Client: The target is a DUF4325 domain-containing protein from Bacteria, and the binder is an antibody Fv. All structures and binding outcomes discussed here are computed by a prediction model, not measured.
Target sequence: MAVLPMLKINIKKEFREDYLSRAAGEKLRSKILEARQRGERVELDFSGVTIASVSFFDEGIAKLAEQGWTKKKFEESVHLKDLQARDKILLQEICENRGLV
Starting antibody, each chain numbered sequentially from its first residue: VH: DVQLQESGPSLVKPSQTLSLTCSVTGDTSNNFRWSWIRKFPGNRLEYMGFVNNSGYTYYNPSLKSRISITRDTSKNQYYLDLNSVTTEDTATYYCANNLGDYWGQGTLVTVSA VL: DIVLTQSPATLSVTPGNSVSLSCRASQSVDDVLHWYQQKSHESPRLLIKYASELESGIPSRFSGSGSGTDFTLSINSVETEDFGMYFCQQLLQRPWTFGGGTKLEIK

The predicted pose of the binder on its target:
Amino acid sequence: MAVLPMLKINIKKEFREDYLSRAAGEKLRSKILEARQRGERVELDFSGVTIASVSFFDEGIAKLAEQGWTKKKFEESVHLKDLQARDKILLQEICENRGLV
Amino acid sequence: DVQLQESGPSLVKPSQTLSLTCSVTGDTSNNFRWSWIRKFPGNRLEYMGFVNNSGYTYYNPSLKSRISITRDTSKNQYYLDLNSVTTEDTATYYCANNLGDYWGQGTLVTVSA
Amino acid sequence: DIVLTQSPATLSVTPGNSVSLSCRASQSVDDVLHWYQQKSHESPRLLIKYASELESGIPSRFSGSGSGTDFTLSINSVETEDFGMYFCQQLLQRPWTFGGGTKLEIK
């Protein structure tokens, strides 16, 4: 298999004391958009994150809908690693509320 | 707090469309998803589907060709249409918010010739 | 679909005694399992979220435990208002499915 160009972001390391905030979400969304402009995929590593917040997910991911992103485009562009089950369903709900479907 | 009330016919003939209304009152500011669930004779529950605040719908695949869930935001009303009913659709129908924080009282719909 | 099997189907208990109700999933649902109570002529009422989180306003005699495939709802010192049906529901994988219920009745 060919190695895809991929930016790896460890959420805990990248956002430390900010990782549950809306401001951290804004930074994450910017990194995702910038990587997409460079033709790169992004791996978001949630290892060591015990709680991801509505504000973080809404600002960082669900608001990609404002840039015309769909669920298909998101899945082609972003890989979620080690996200807990309750956070997966929370993220799905938040994305659906923003129309990232 | 949120209160939900189902309304509609209690008797529907086979092949007709079952149409129900969920009327919602109270503070809906923390409610993002409006569900329909039914309970068959014998206490089996089935999650039917939802509509959310952006108009996105989800339908249980077992019903997807027959079910429609819609909303009228000006009236705070949510609607269930179930097409081509059979006696197997006889059940008590509930509307509920979000994770099922609040359920309506339920309405029994009998499908009978 | 994920099948939830509740046992026993009926549980007879004298008020004051403690009981445990079982819910078993056909595949792991992690902790994304909720418990509901439905008394006669009432709508269902959410008791427990995410296997063990007690919903606001629910008496502390109710508790939940488990993860993966095996879950338990416990009622310490059953009261007469506790009789009725109890259902589990998984919300990890759509379609979201319910267990068949346990009827808690007076002995």

Client: Could heavy-chain R33V, combined with light-chain D30G and Y50V, give the antibody a tighter hold on the target?

Consultant: No, a far looser hold is predicted, so the starting antibody remains the working design. There, heavy-chain R33 in CDR-H1 lies against the target's E93 and forms a salt bridge with it. Light-chain D30 in CDR-L1 rests on the target's A85, and Y50 in CDR-L2 covers R86. With all three replaced, the model finds no placement it trusts. One likely factor is that valine lacks the aromatic ring Y50 offers R86, but the three substitutions can't be separated.

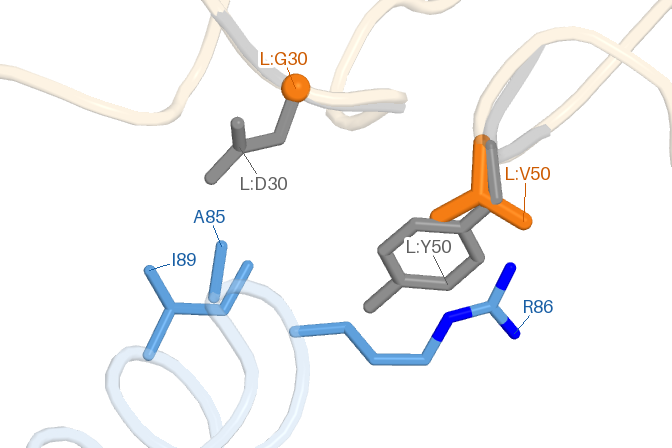
Close-up of light-chain Y50V and D30G near target residues A85, R86 and I89, with the old side chains in gray, the new ones in orange and the target's residues in blue. These views use one predicted model apiece and draw its polar contacts as dashes; some don't hold up in repeat predictions, and the text doesn't count them.

Client: How does the variant with heavy-chain N52Q and Y56R and light-chain L92E fare against the target, compared with the working design?

Consultant: It is predicted to fare far worse, and none of it is kept. In CDR-H2, N52 hydrogen-bonds to the backbone of the target's E96, while Y56 lies against E96 and V101. Light-chain L92, in CDR-L3, sits close to A85 and I89 with only slight contact. No reliable arrangement emerges for the replacements. L92E probably hurts by placing a negative charge beside the apolar A85 and I89, though how much each substitution costs is unknown.

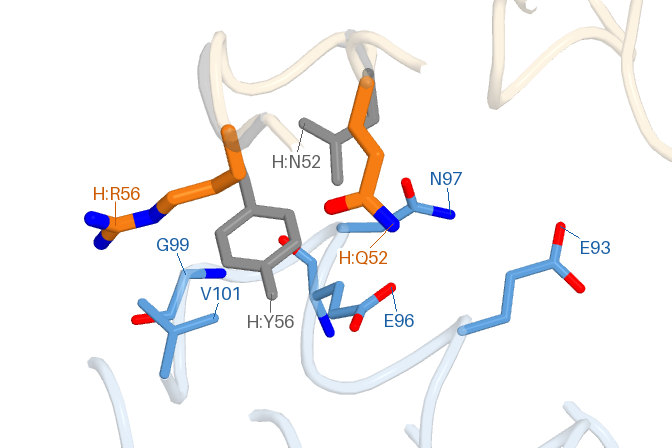
Close-up of heavy-chain Y56R and N52Q, with target residues E93, E96, N97, G99 and V101.

Client: How should the variant with light-chain L91Y and L92F, both in CDR-L3, be ranked against the working design?

Consultant: Level with it, by prediction, so the working design stays as it is. L91 only grazes the target's I89, and Y91 does little more, touching I89 and E93 lightly. F92 makes firmer contact with A85 than L92 does. Elsewhere, heavy-chain F32 and N52 come to rest on N97, and light-chain V32 on R86. The contacts don't explain why these additions bring no predicted gain.

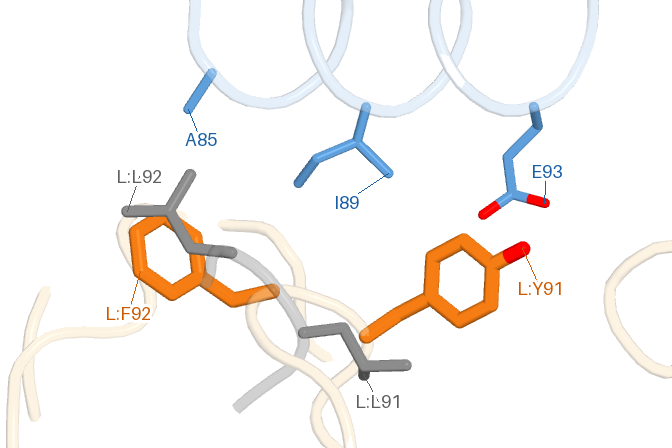
Close-up of light-chain L92F and L91Y, with target residues A85, I89 and E93.

Client: Could heavy-chain S54A and Y56F, both in CDR-H2, tighten the hold?

Consultant: No, the hold is predicted to be looser, and both substitutions are dropped. The S54 side chain hydrogen-bonds to the backbone of the target's E96, and Y56 lies against E96 and V101. The model gives no dependable position for either replacement. Alanine has no hydroxyl with which to make the S54 bond, which may account for part of the loss. F56 keeps the aromatic ring, but its own effect isn't isolated here.

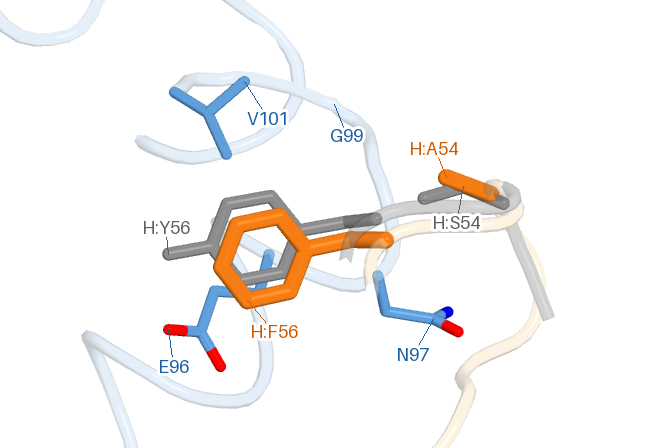
Close-up of heavy-chain S54A and Y56F, with target residues E96, N97, G99 and V101.

Client: How does the variant with heavy-chain R33Y and Y56F compare with the working design?

Consultant: It is expected to fare far worse, so R33 and Y56 both stay. R33 pairs its positive charge with the target's E93. Tyrosine is neutral and can't form that salt bridge, while F56 differs from Y56 only by a hydroxyl. With no trustworthy pose for the variant, the contacts don't settle whether the lost bridge is the cause.

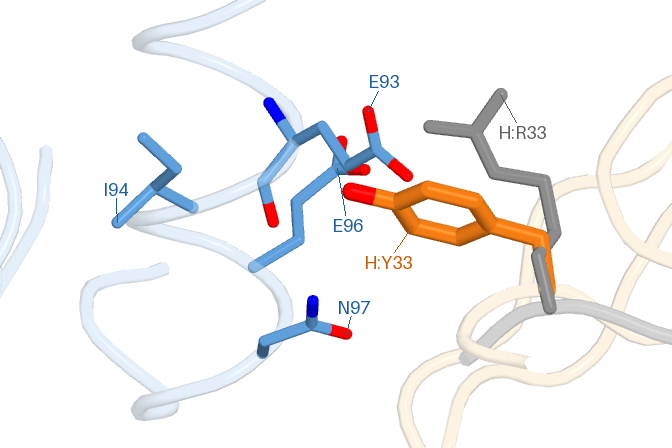
Close-up of heavy-chain R33Y, with target residues E93, I94, E96 and N97.

Client: Where does the variant with heavy-chain F32S and F50T and light-chain E53D rank against the working design?

Consultant: Far below it, according to the prediction, and the working design is unchanged. F32 in CDR-H1 brushes the target's N97, and F50 in CDR-H2 brushes E96. Light-chain E53, in CDR-L2, forms a salt bridge with R86. Aspartate keeps the negative charge on a shorter side chain, whereas serine gives up most of the apolar bulk of F32, a plausible weakness. The model can't place the variant with confidence, so the blame can't be divided.

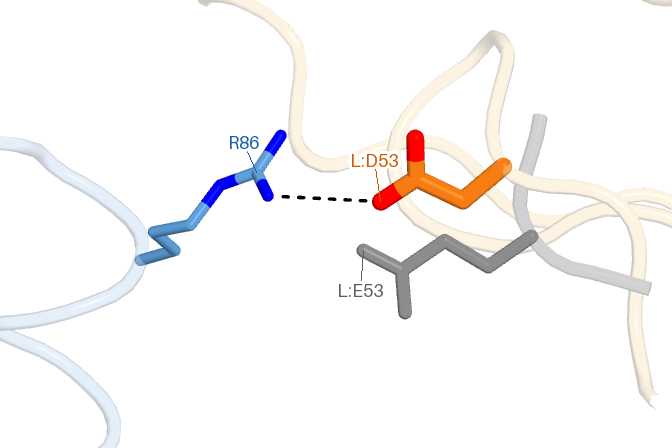
Close-up of light-chain E53D, with target residue R86.

Client: Could light-chain L91F together with R94V improve the hold?

Consultant: No, a far looser hold is predicted, and neither substitution is carried forward. Both positions are in CDR-L3. L91 makes slight contact with the target's I89, while R94 forms a salt bridge with E96. Valine has no charge to offer E96, which probably contributes to the loss. The effect of F91 can't be told apart from it, as no credible pose is available.

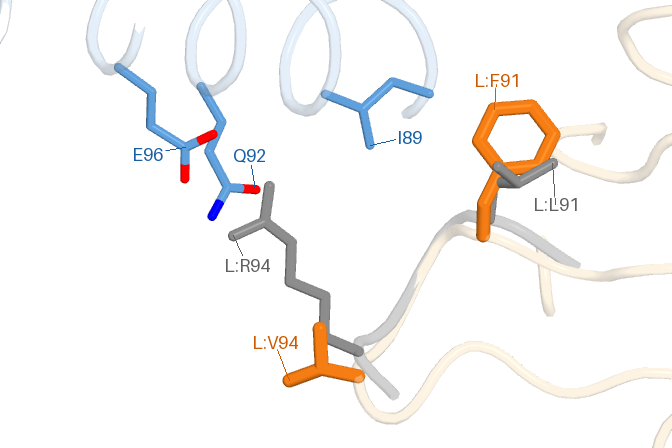
Close-up of light-chain R94V and L91F, with target residues I89, Q92 and E96.

Client: How does the variant with heavy-chain R33E and L99F fare against the working design?

Consultant: It is predicted to fare better, and it becomes the working design with both substitutions. F99, in CDR-H3, now rests on the target's V54, where L99 had no steady contact. Heavy-chain F32 also gains contact with V54, E93 and I94, while Y56 loses V101. F99 probably helps by offering a large apolar ring to an apolar residue. E33 is a puzzle: it trades a salt bridge for a like charge near E93 and E96, and the contacts don't show why that is tolerated.

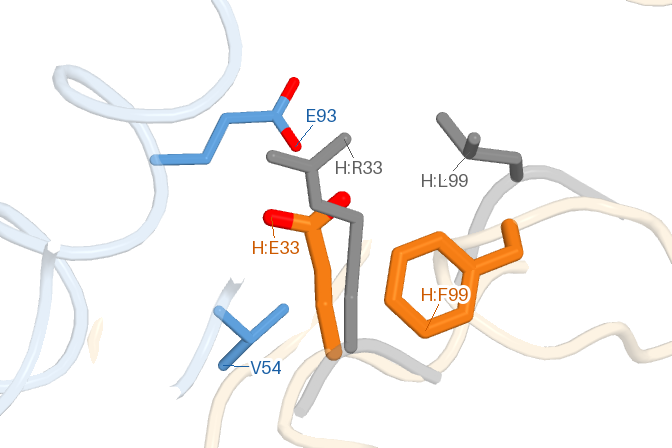
Close-up of heavy-chain R33E and L99F, with target residues V54 and E93.

Client: Within that new working design, how should light-chain L92M, R94I and W96F be ranked?

Consultant: Far below it, on the model's estimate, so the three CDR-L3 residues are retained. L92 now sits firmly against the target's I89, R94 holds its salt bridge with E96, and W96 lies against E93. The variant has no pose worth interpreting. Isoleucine, being uncharged, can't keep the bridge to E96, a likely part of the problem. The shares of M92 and F96 remain unknown.

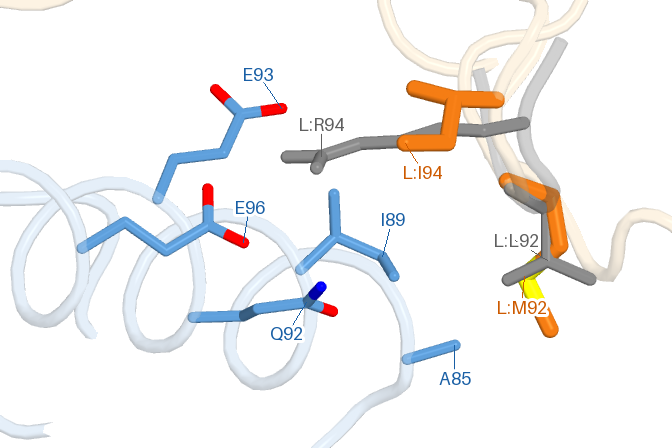
Close-up of light-chain R94I and L92M, with target residues A85, I89, Q92, E93 and E96.

Client: Could heavy-chain E33Y and S54G, with light-chain Y50M, give a tighter hold?

Consultant: No, the predicted hold is far looser, and the working design keeps E33, S54 and Y50. E33 sits near the like-charged E93 and E96 of the target, S54 hydrogen-bonds to the backbone of N97, and Y50 covers R86. Glycine has no side chain to make the S54 bond, which may matter here. Since the model settles on no clear pose, the three effects can't be untangled.

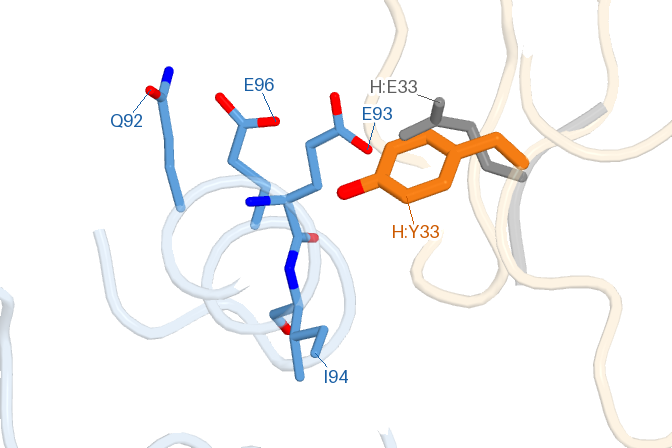
Close-up of heavy-chain E33Y, with target residues Q92, E93, I94 and E96.

Client: How does the variant with heavy-chain F32M and light-chain Y50G compare?

Consultant: It is expected to fare worse, and it isn't adopted. M32 keeps the contacts F32 has with the target's V54, E93, I94 and N97, and its backbone adds a hydrogen bond to E93. G50, however, leaves R86 and only grazes A85, as expected of a residue with no side chain. The whole antibody also shifts: E33 gains contacts with E93 and E96, including a backbone hydrogen bond to E93, while N52 and N53 lose N97 and F99 loses V54. Which substitution drives the shift is unclear.

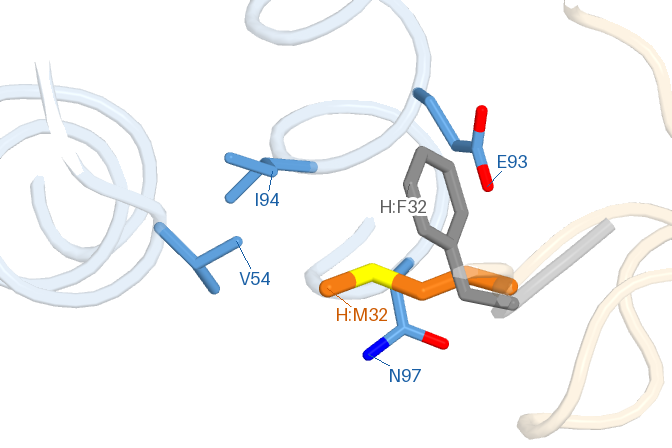
Close-up of heavy-chain F32M, with target residues V54, E93, I94 and N97.

Client: Where would heavy-chain F99V with light-chain Y50N rank?

Consultant: Far below the working design, the model predicts, so F99 and Y50 remain. F99 rests on the target's V54, and Y50 on R86. Both substitutions swap an aromatic ring for a smaller side chain, which probably leaves less surface to cover those residues. The new pose is too uncertain to show which loss matters more.

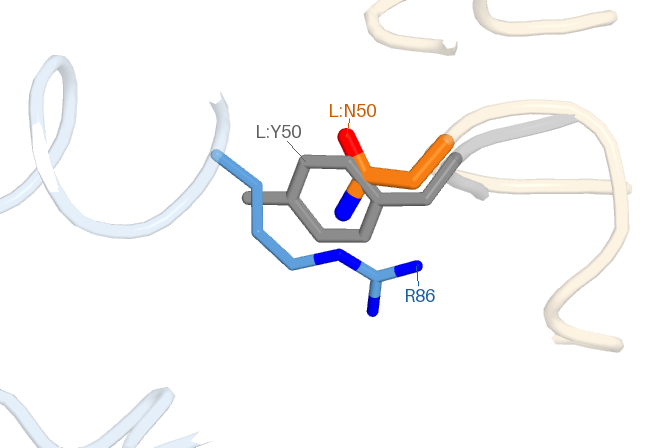
Close-up of light-chain Y50N, with target residue R86.

Client: Could heavy-chain Y56F and light-chain W96N, introduced together, tighten the hold?

Consultant: Yes, a tighter hold is predicted, and both enter the working design. F56 lies against the target's E96 just as Y56 does, so the tyrosine hydroxyl seems dispensable there. N96 gives up the contact W96 has with E93, while heavy-chain E33 now rests against E93. Those changes don't account for the gain, and neither substitution can claim it alone.

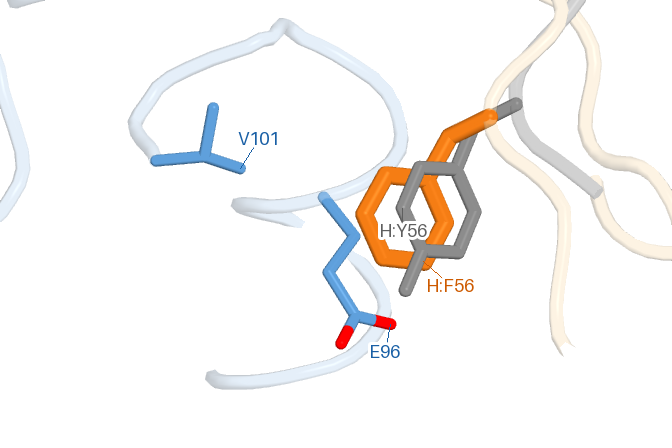
Close-up of heavy-chain Y56F, with target residues E96 and V101.

Client: How does the variant with light-chain L92F and N96R fare against this updated working design?

Consultant: It is predicted to fare about equally, so L92 and N96 stay for now. L92 sits on the target's I89, whereas F92 moves its contact to A85. N96 has no steady partner, and R96 forms a salt bridge with E93, as opposite charges allow. Why that bridge brings no overall gain isn't evident from the contacts. The altered contact at position 92 might offset it, but that is untested.

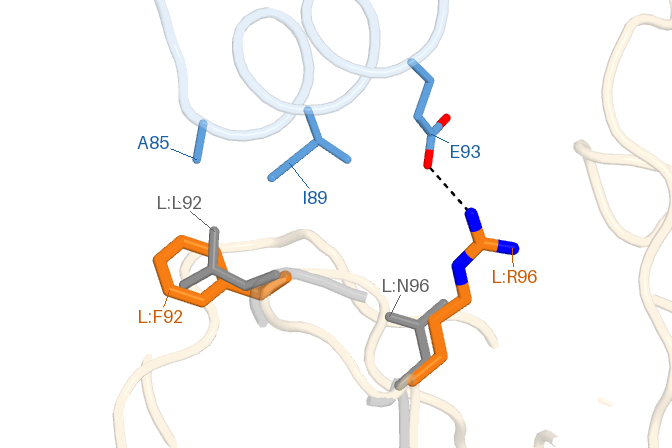
Close-up of light-chain L92F and N96R, with target residues A85, I89 and E93.

Client: How should heavy-chain S54K with light-chain D30S be ranked?

Consultant: Far below the working design, by prediction, and both are rejected. S54 hydrogen-bonds to the backbone of the target's E96 and N97. K54 merely lies against N97, and neighboring N52 loses its own contact there. On the light chain, D30 rests on A85, but S30 scarcely reaches it. Losing the small, polar serine and its hydrogen bonds is a reasonable suspect, though D30S may share the cost.

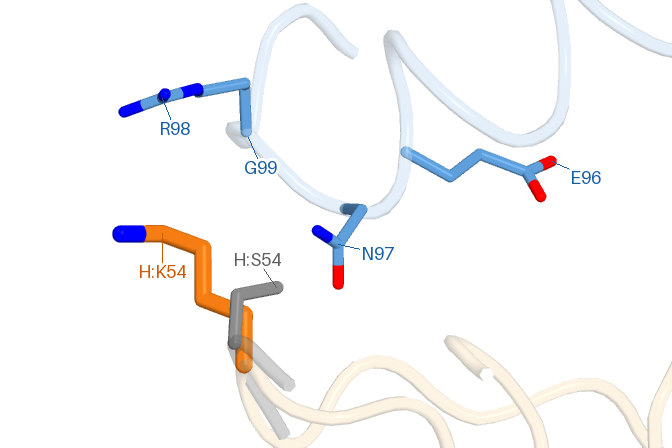
Close-up of heavy-chain S54K, with target residues E96, N97, R98 and G99.

Client: Could heavy-chain F50P, with light-chain L91Y and N96R, give a tighter hold?

Consultant: Yes, the model expects a tighter hold, and all three join the working design. Y91 now lies against the target's I89 and E93 and hydrogen-bonds to E93, where L91 only skimmed I89. R96 adds a salt bridge to E93. P50 loses the faint contact F50 has with E96. Elsewhere, heavy-chain N98 hydrogen-bonds to E93, N53 rests on N97 and F99 reaches L90, while S54 keeps E96 but loses N97. Polar and positive groups around acidic E93 plausibly help, but the three substitutions aren't separated.

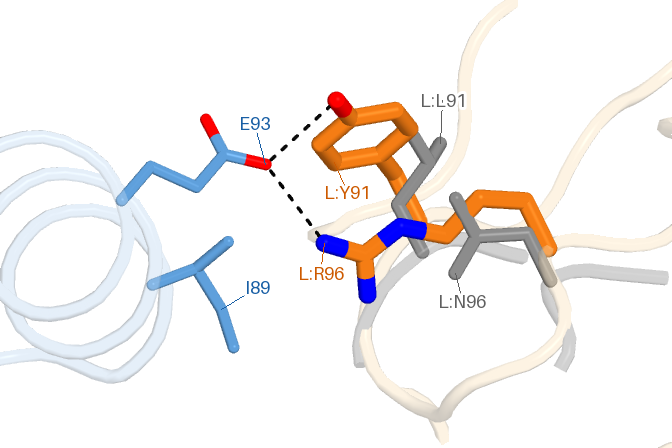
Close-up of light-chain L91Y and N96R, with target residues I89 and E93.

Client: How does the variant with light-chain Y91F and R94N compare with that design?

Consultant: It is predicted to fare far worse, so Y91 and R94 are kept. Y91 contacts the target's I89 and hydrogen-bonds to E93, and R94 is salt-bridged to E96. Phenylalanine has no hydroxyl for the first interaction, and asparagine no charge for the second. Either loss could weaken the hold, and without a firm pose they can't be weighed separately.

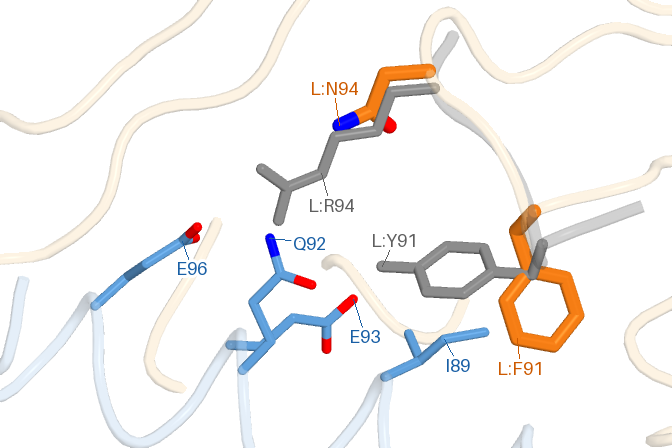
Close-up of light-chain Y91F and R94N, with target residues I89, Q92, E93 and E96.

Client: Where does the variant with light-chain D30Y and R94K rank?

Consultant: Far below the working design, on the prediction, and neither substitution is taken up. Y30 still rests on the target's A85, and K94 still forms the salt bridge with E96. Farther away, heavy-chain S54 exchanges its hydrogen bond to the E96 backbone for one to N97, and N98 loses its bond to E93. These modest changes don't explain so large a predicted drop.

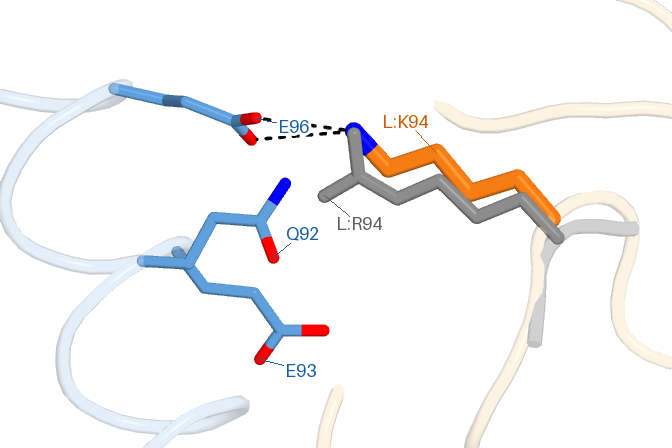
Close-up of light-chain R94K, with target residues Q92, E93 and E96.

Client: Which design finishes best?

Consultant: The one carrying heavy-chain R33E, F50P, Y56F and L99F with light-chain L91Y and W96R. It is predicted to bind far better than the starting antibody, though real binding is untested.
Final antibody: VH: DVQLQESGPSLVKPSQTLSLTCSVTGDTSNNFEWSWIRKFPGNRLEYMGPVNNSGFTYYNPSLKSRISITRDTSKNQYYLDLNSVTTEDTATYYCANNFGDYWGQGTLVTVSA VL: DIVLTQSPATLSVTPGNSVSLSCRASQSVDDVLHWYQQKSHESPRLLIKYASELESGIPSRFSGSGSGTDFTLSINSVETEDFGMYFCQQYLQRPRTFGGGTKLEIK

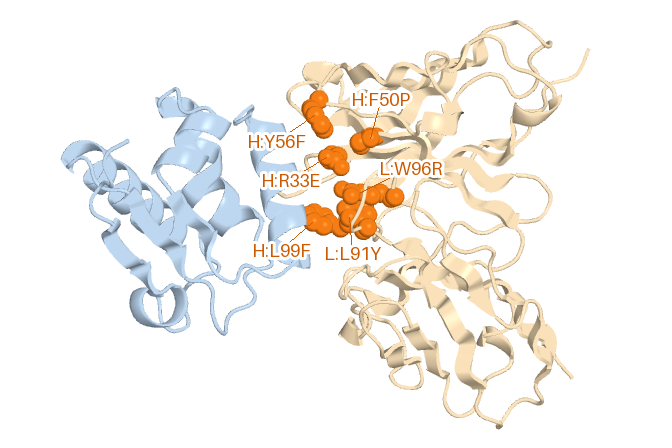
The whole final complex, with the target in pale blue, the antibody in pale orange and the side chains that differ from the start as orange spheres.

Client: What does this target want from a binder?

Consultant: The predictions favor matching each patch of the target with its own chemistry. Around acidic E93, they favor light-chain Y91 and R96, with heavy-chain N98 nearby. Arginine at 96 is no guarantee, since it brought no gain alongside F92. Heavy-chain E33 is the exception to simple charge matching: it arrived with F99, and valine or tyrosine at 33 appeared only in losing combinations.

At E96 and N97, the favored set is a small hydroxyl side chain at heavy-chain S54, an aromatic ring at position 56 and a positive charge at light-chain R94. Alanine, glycine and lysine at 54 all came with losses. So did every replacement of R94, even lysine, which kept the salt bridge but was paired with D30Y.

R86 is met by the acidic light-chain D31 and E53 and by the ring of Y50. Valine, methionine, glycine and asparagine at 50 all appeared in weaker variants, always with other substitutions.

For the apolar residues V54, A85, I89 and L90, the predictions favor heavy-chain F32 and F99 and light-chain V32 and L92. Phenylalanine at 92 looks neutral, while a charge there is best avoided. Most substitutions were tested in groups, so these are preferences to test one at a time, not settled rules.